Interviewer: The target is a chorismate--pyruvate lyase family protein from Halomicrobium salinisoli.

Target sequence: MAEDSELRRLLTELQEVCDPPLSPAERILLTTDGTVTRALESLALAPVDVDIVRREVENSTLYRCVTLEPESSRPAITAKTEVDLDAVGGALERKLLSDHRGLGRLLYEGEFETRRDIREIDYQKEAPRFVSESRGPYLTRWYTISLDGEEFTSITEYFSRPELRDLCTRSRTQGQK

Starting minibinder: MSELERRVRELFRRSRVAVAAGFIRIRDDIDEISIFILKNGKIKVTVFYDDYIISAELDDEEELIRFLEEYLEERR

A model of the two together, with the target as the first chain:
Amino acid sequence: MAEDSELRRLLTELQEVCDPPLSPAERILLTTDGTVTRALESLALAPVDVDIVRREVENSTLYRCVTLEPESSRPAITAKTEVDLDAVGGALERKLLSDHRGLGRLLYEGEFETRRDIREIDYQKEAPRFVSESRGPYLTRWYTISLDGEEFTSITEYFSRPELRDLCTRSRTQGQK
Amino acid sequence: MSELERRVRELFRRSRVAVAAGFIRIRDDIDEISIFILKNGKIKVTVFYDDYIISAELDDEEELIRFLEEYLEERR
Repeated sequence: MAEDSELRRLLTELQEVCDPPLSPAERILLTTDGTVTRALESLALAPVDVDIVRREVENSTLYRCVTLEPESSRPAITAKTEVDLDAVGGALERKLLSDHRGLGRLLYEGEFETRRDIREIDYQKEAPRFVSESRGPYLTRWYTISLDGEEFTSITEYFSRPELRDLCTRSRTQGQK
Repeated sequence: MSELERRVRELFRRSRVAVAAGFIRIRDDIDEISIFILKNGKIKVTVFYDDYIISAELDDEEELIRFLEEYLEERR
């Protein structure tokens, strides 16, 4: 059954508490089912660097925090990823343990059949220190990824509203010419 | 999962709780708690504090509830 009406409801409710209201770019980023890195590259019209700021493995769970930083910008998005390594196994486990790139790109390049399900979107003024040096307030998006029908990872993305606003302003000004 | 979800929501009435098939995510102020329900009935729980992480593997739902109650006690 489609979850699109629930996502629209969540977005509408979020818009009522955000100040300022959600921009079109923010609405698209929060609801995209593609990789957020590629979406951010398109928004910035520039490459986006993926930097691992924290990586730990404990109890067969991989914890990873990465920042996504458009060229000539501060980090706009931080992603916290938790992966159940027992559920993935094999080649994907090895790639996750050895590769420093974003999970979405790894899954795409490995030709894994996956489904992404957005579970929650939210607004928060502050974030934990593991959410890099970007500025608040933040929009957050929580989603899960399933492989062969089994959820194996939980991802929380923190979107810095000031950094996204600055990026959109810069990109629009450049495009005017 | 629905009974566990109910118990977790009762403990965290003032917090944001979100649930998926095998996951529970709680945002309690700035702290985040991630709960993975494994096929064998064991539970992996992680608390993301401002600048450090504590994790545990628990034997069952009752251990999880006790863990969360201890977390809440320490936050008071």

All structures and binding effects here are computed, not measured, and may be mistaken.

The first step pairs R27G with S55D. Would that be expected to raise or lower binding?

Designer: Lower it, most likely. In the starting binder, Arg27 forms a salt bridge with target Asp122 and a hydrogen bond with target Gln124, while Ser55 hydrogen-bonds to target Glu58. The variant cannot be placed reliably on the target, so its contacts are unknown. Plausibly, glycine gives up the charge pair and aspartate repels Glu58. The start remains the running best.

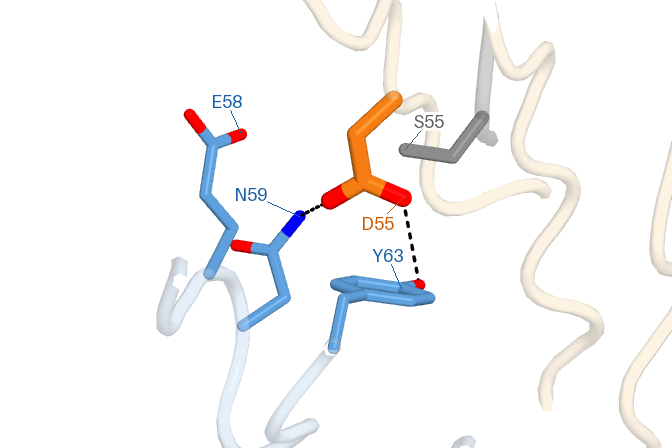
S55D is shown with target Glu58, Asn59 and Tyr63, with the old side chain gray, the new one orange and target residues blue. The close-ups each come from a single predicted structure, whose polar contacts are dashed; only those that persist from model to model count as bonds in the text.

Interviewer: If we introduce A20S, should we expect the binder to improve?

Designer: Yes, a large improvement is predicted. Ala20, in a binder loop, rests against target Arg119 and Trp142. Serine keeps both contacts and adds a hydrogen bond to target Glu151. A small hydroxyl seems to suit this spot, reaching the carboxylate with little added bulk. Elsewhere, binder Arg27 gains a salt bridge to target Glu120. A20S is carried forward.

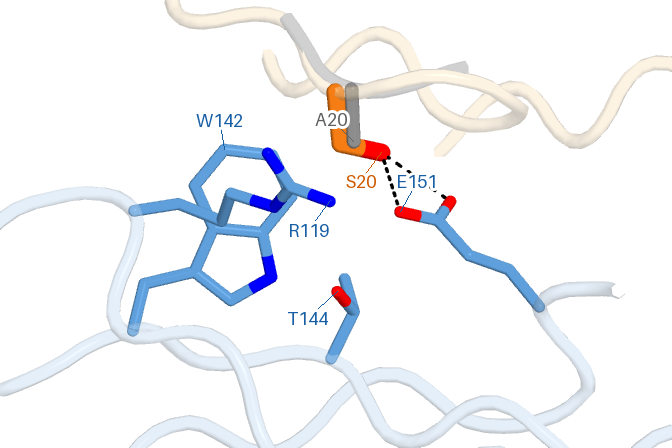
A20S is shown with target Arg119, Trp142 and Glu151.

Interviewer: For F23R with E32D, which way is binding predicted to move?

Designer: Sharply downward, in the prediction. Phe23, on the binder's second strand, lies across target Trp142, Thr144, Glu151, Thr153 and Ser154. Arginine forms a salt bridge with Glu151 but leaves both threonines, and the neighboring binder loop loses its backbone hydrogen bonds to that glutamate. At binder position 32, aspartate preserves the salt bridge to target Lys80. I suspect the lost ring, though neither substitution is tested alone. Both are dropped.

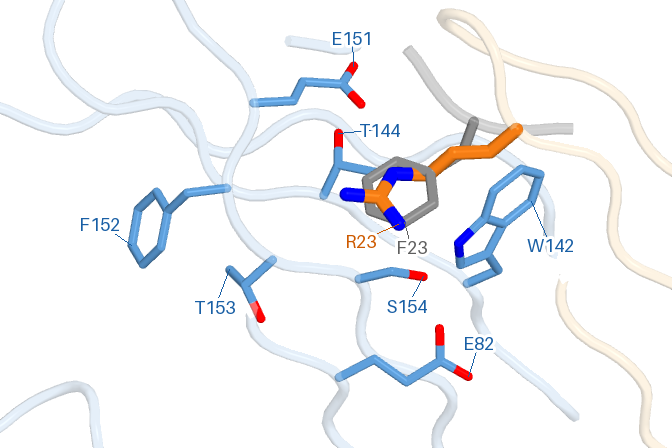
F23R is shown with target Trp142, Thr144, Glu151 and Thr153.

Interviewer: Relative to the running best, would R16Q be expected to raise or lower binding?

Designer: Most likely lower it, and by a lot. Arg16, on the binder's first strand, makes a salt bridge with target Asp122. Glutamine hydrogen-bonds to both Glu120 and Asp122 on the target, but carries no charge. This acidic patch appears to need a positive partner, so the arginine stays.

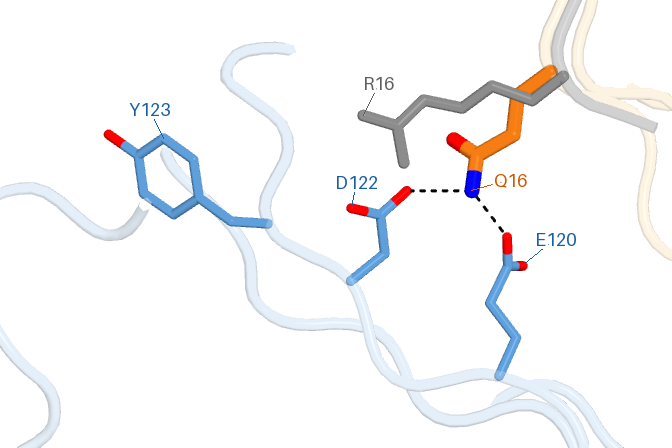
R16Q is shown with target Glu120 and Asp122.

Interviewer: Should we expect an improvement from A18S, R25V and L38F together?

Designer: No, expect a decline. Binder Ser18 adds a hydrogen bond to target Glu120. Binder Val25 still touches target Trp142, but lacks the arginine's salt bridge to Glu120 and hydrogen bond to target Thr156. Binder Arg27 loses its salt bridges too, and position 38, marginal as leucine, has no lasting contact as phenylalanine. The lost charge pairs may outweigh the new bond, and nothing is kept.

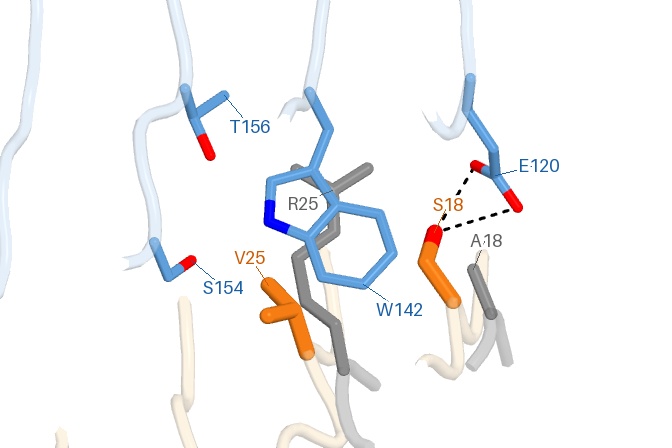
R25V and A18S are shown with target Glu120, Trp142 and Thr156.

Interviewer: In which direction are I30T, L38F and Y52N expected to take binding?

Designer: Downward, with a large predicted loss. Ile30, in a binder loop, leans on target Glu126 and Ala127, which the smaller, more polar threonine only grazes. Binder positions 38 and 52 hardly reach the target before or after, and binder Ser20 loses contact with target Trp142. Looser packing may contribute, but the contacts don't fully explain so large a drop. The running best stands.

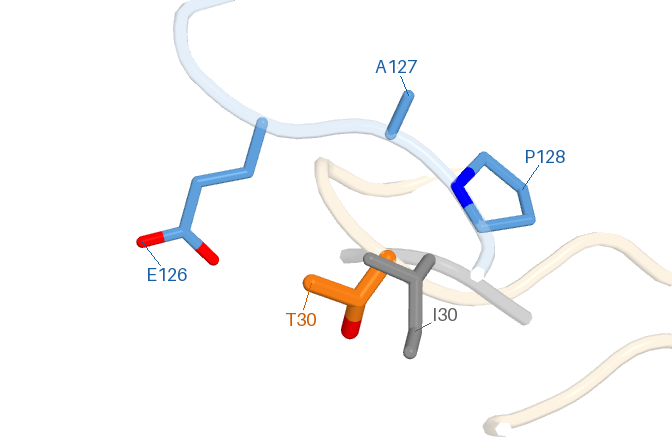
I30T is shown with target Glu126, Ala127 and Pro128.

Interviewer: Would S34T with F48W be expected to strengthen or weaken binding?

Designer: Strengthen it, most likely. On the binder's third strand, Thr34 keeps serine's hydrogen bond to target Glu82 and now presses against that residue too. On the fourth, Trp48 retains phenylalanine's contacts with target Tyr63, Lys80 and Glu82, reaches Cys65, and hydrogen-bonds to Glu82. Both side chains combine extra nonpolar surface with a hydrogen-bond donor, which probably suits the surroundings of this glutamate. They join the running best as a pair.

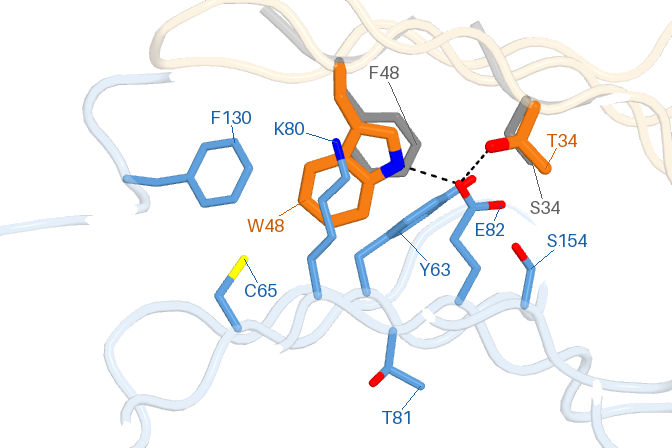
F48W and S34T are shown with target Tyr63, Cys65, Lys80 and Glu82.

Interviewer: If the next step brings in F23Y, R25Y and K44R, should we expect the binder to improve?

Designer: Yes, improvement is expected. Binder Tyr23 covers the same patch as phenylalanine. Binder Tyr25 gives up arginine's salt bridge and hydrogen bond, but lies against target Glu120 and Trp142. On the binder's fourth strand, Arg44 loses lysine's hydrogen bond to target Thr61, yet pairs with target Asp86 as well as Asp84. Its broad charged group may span the two acids better, though the credit can't be divided. All three are kept.

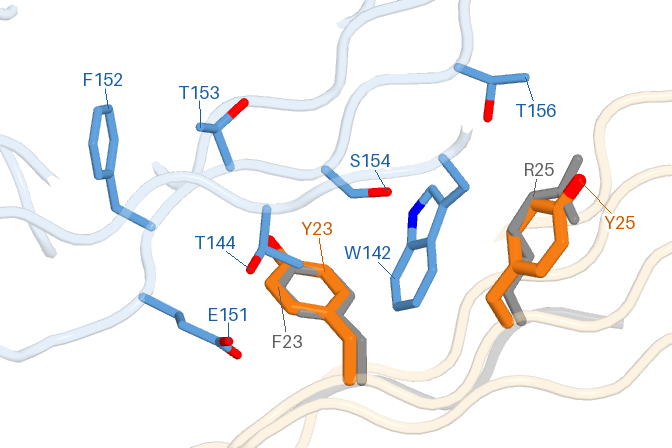
F23Y and R25Y are shown with target Trp142, Thr144 and Glu151.

Interviewer: What is the direction of any change for V19A?

Designer: No real change is predicted. Val19, on the binder's first strand, hydrogen-bonds to target Arg119 through its backbone. Alanine only brushes that residue and target Trp142, and the backbone bond from binder Ala21 to target Glu151 also goes. Neither bond seems decisive, and the running best keeps valine.

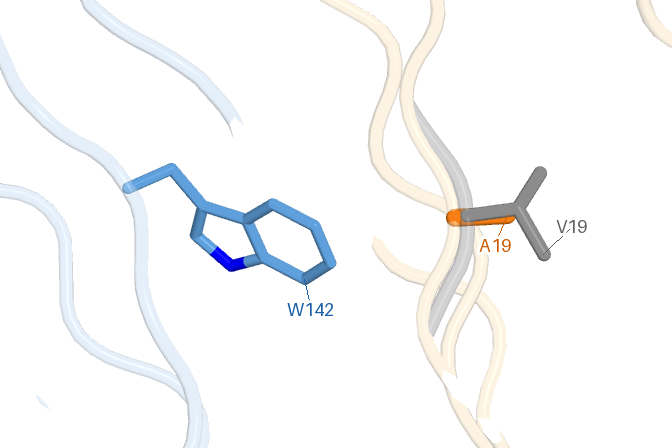
V19A is shown with target Trp142.

Interviewer: Against the running best, would V19I, R27A and K39A be predicted to raise or lower binding?

Designer: Lower it, most likely. Binder Arg27 now hydrogen-bonds to target Gln124 and Tyr158, despite sitting near the like charge of target Lys80, and alanine reaches none of them. Binder Ile19 loses the backbone bond to target Arg119, and Ala39 loses a faint contact with target Glu150. Since the previous step sheds that backbone bond at no apparent cost, removing Arg27 is the likelier cause. None is retained.

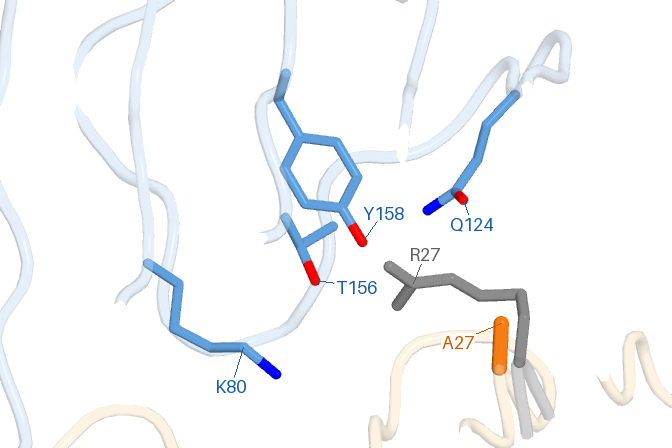
R27A is shown with target Lys80, Gln124 and Tyr158.

Interviewer: Should we expect R27L with W48E to improve the binder?

Designer: No, expect a steep decline. No dependable bound arrangement emerges, so I can reason only from the old contacts. Leucine cannot make binder Arg27's side-chain hydrogen bonds. Glutamate removes the ring that binder Trp48 lays over target Tyr63 and Cys65, and could put a negative charge beside target Glu82. Both are discarded.

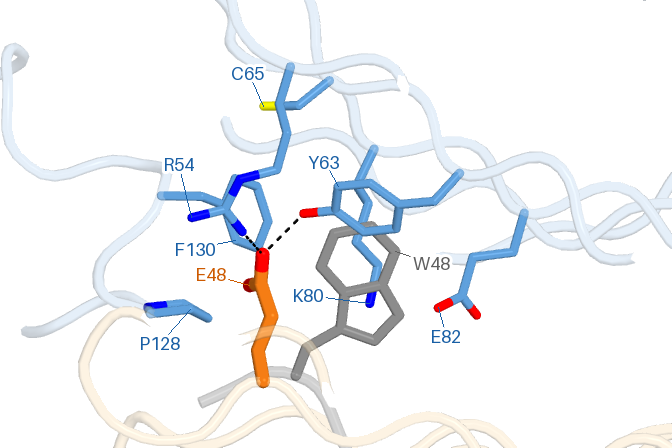
W48E is shown with target Tyr63, Cys65, Lys80 and Glu82.

Interviewer: Which way, if any, is A21V expected to shift binding?

Designer: Neither way, by the prediction. This binder loop residue hydrogen-bonds to target Glu151 through its backbone, whether it is alanine or valine. The larger side chain finds no new partner, which probably explains the tie. Alanine stays.

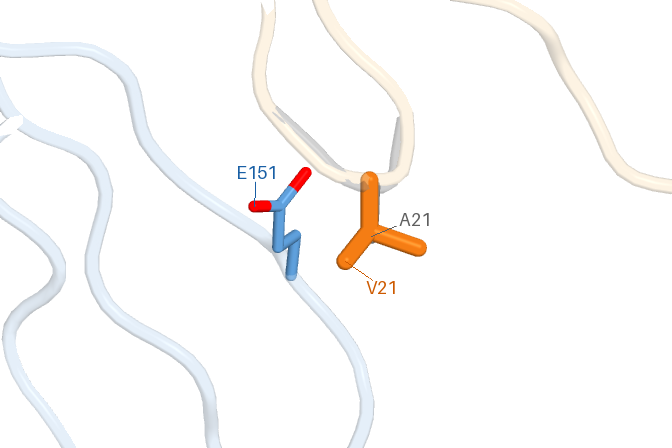
A21V is shown with target Glu151.

Interviewer: Would E32W with S55H be expected to raise or lower binding?

Designer: Lower it considerably, most likely. On the binder's third strand, Trp32 contacts target Lys80, Thr156 and Tyr158, but forfeits glutamate's salt bridge to that lysine. On the fifth, His55 gains a hydrogen bond to target Glu56 while losing serine's bonds to target Asn59. The added bulk apparently fails to replace those polar contacts, and neither substitution is kept.

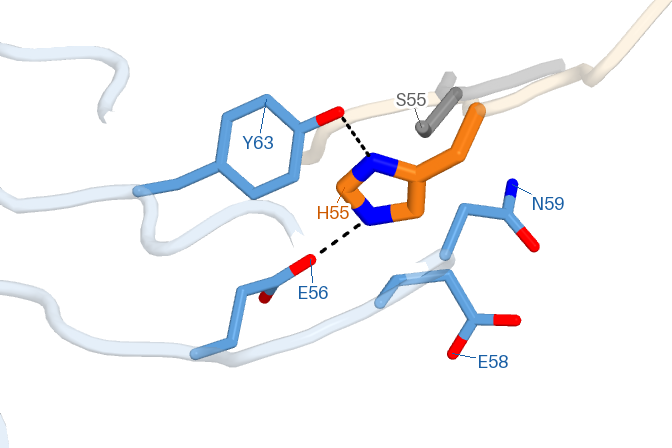
S55H is shown with target Glu56, Glu58, Asn59 and Tyr63.

Interviewer: If we introduce S55Y alone, should we expect an improvement?

Designer: No, a large decline is predicted. Binder Ser55 hydrogen-bonds to target Asn59 and Tyr63. Tyrosine still lies against target Glu58 and Tyr63, but trades those bonds for one to target Glu56. Like histidine, it loses Asn59, suggesting that a small side chain lets this strand sit close to the target loop. Serine remains.

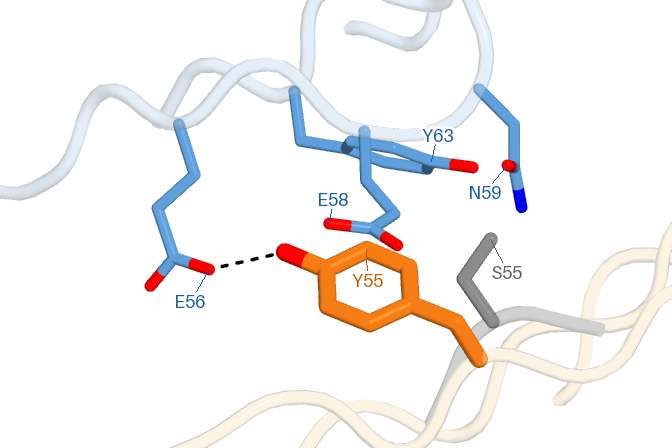
S55Y is shown with target Glu56, Glu58, Asn59 and Tyr63.

Interviewer: For Y23N with F36M, what is the direction of any change?

Designer: Downward: predicted binding deteriorates greatly. Binder Asn23 hydrogen-bonds to target Glu151 but abandons tyrosine's broad contact around target Trp142 and Thr144, and the backbone bonds from binder Ala21 and Gly22 vanish. Binder Met36 scarcely reaches target Asp84, where phenylalanine sits firmly. Together with F23R, this points to a need for a ring at position 23, although both steps include another substitution. The running best is unchanged.

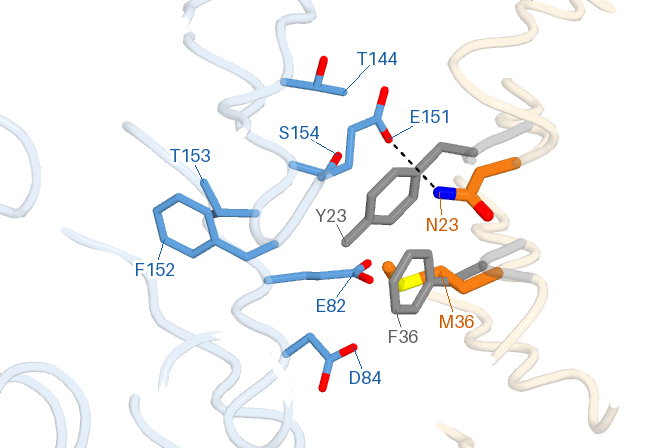
Y23N and F36M are shown with target Asp84, Thr144 and Glu151.

Interviewer: Would Y25F, R27H and D50W be expected to strengthen or weaken binding?

Designer: Weaken it, most likely. Asp50, in a binder loop, holds target Arg129 through a salt bridge and hydrogen bonds to its backbone. Tryptophan still touches that arginine but loses those bonds, gaining a backbone bond to target Arg54. Binder His27 loses the hydrogen bonds to target Gln124 and Tyr158, and binder Phe25 loses contact with target Glu120. Any of these losses could contribute, and all three substitutions are dropped.

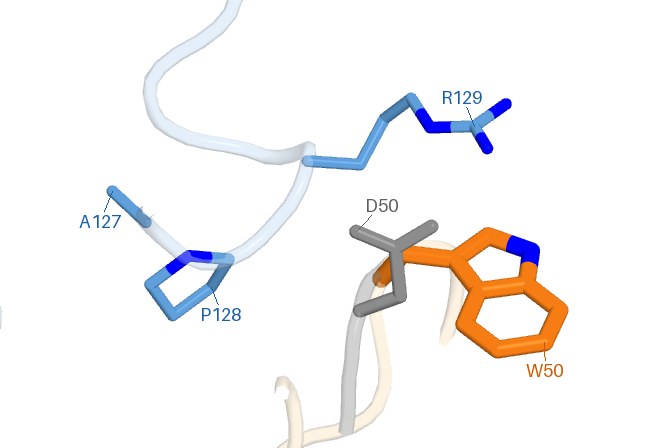
D50W is shown with target Ala127, Pro128 and Arg129.

Interviewer: Which design comes out best overall?

Designer: The one carrying A20S, F23Y, R25Y, S34T, K44R and F48W. It is predicted to bind far better than the start, and its interface is modelled with confidence.

Final sequence: MSELERRVRELFRRSRVAVSAGYIYIRDDIDEITIFILKNGKIRVTVWYDDYIISAELDDEEELIRFLEEYLEERR

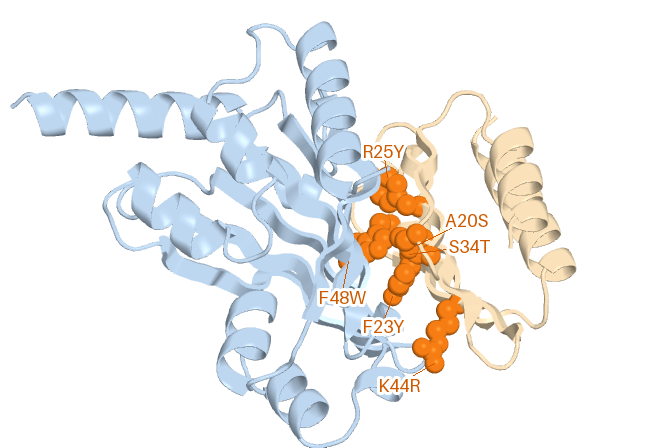
The whole final complex is shown with the target pale blue, the binder pale orange and side chains that differ from the start as orange spheres.

Interviewer: What does this target want from a binder?

Designer: The predictions favor positive charges and small hydrogen-bond donors facing its many acidic residues. On the binder, that means arginine at 16 for target Glu120 and Asp122, serine at 20 for target Glu151, and serine at 55 beside target Glu58, Asn59 and Tyr63. Single substitutions support each of these.

The evidence from combined substitutions is less direct. It favors binder aromatics at 23 and 25 around target Trp142, tryptophan at 48 with threonine at 34 around target Glu82, and arginine at 44 for target Asp84 and Asp86. It also supports keeping binder Arg27 and Ile30, along with Glu32 and Asp50, which pair with target Lys80 and Arg129.

Binder positions 19 and 21 appear to tolerate a swap between alanine and valine. The predictions argue against neutralizing position 16, putting a bulky ring at 55, or exchanging the aromatics at 23 and 48 for charged or small polar side chains.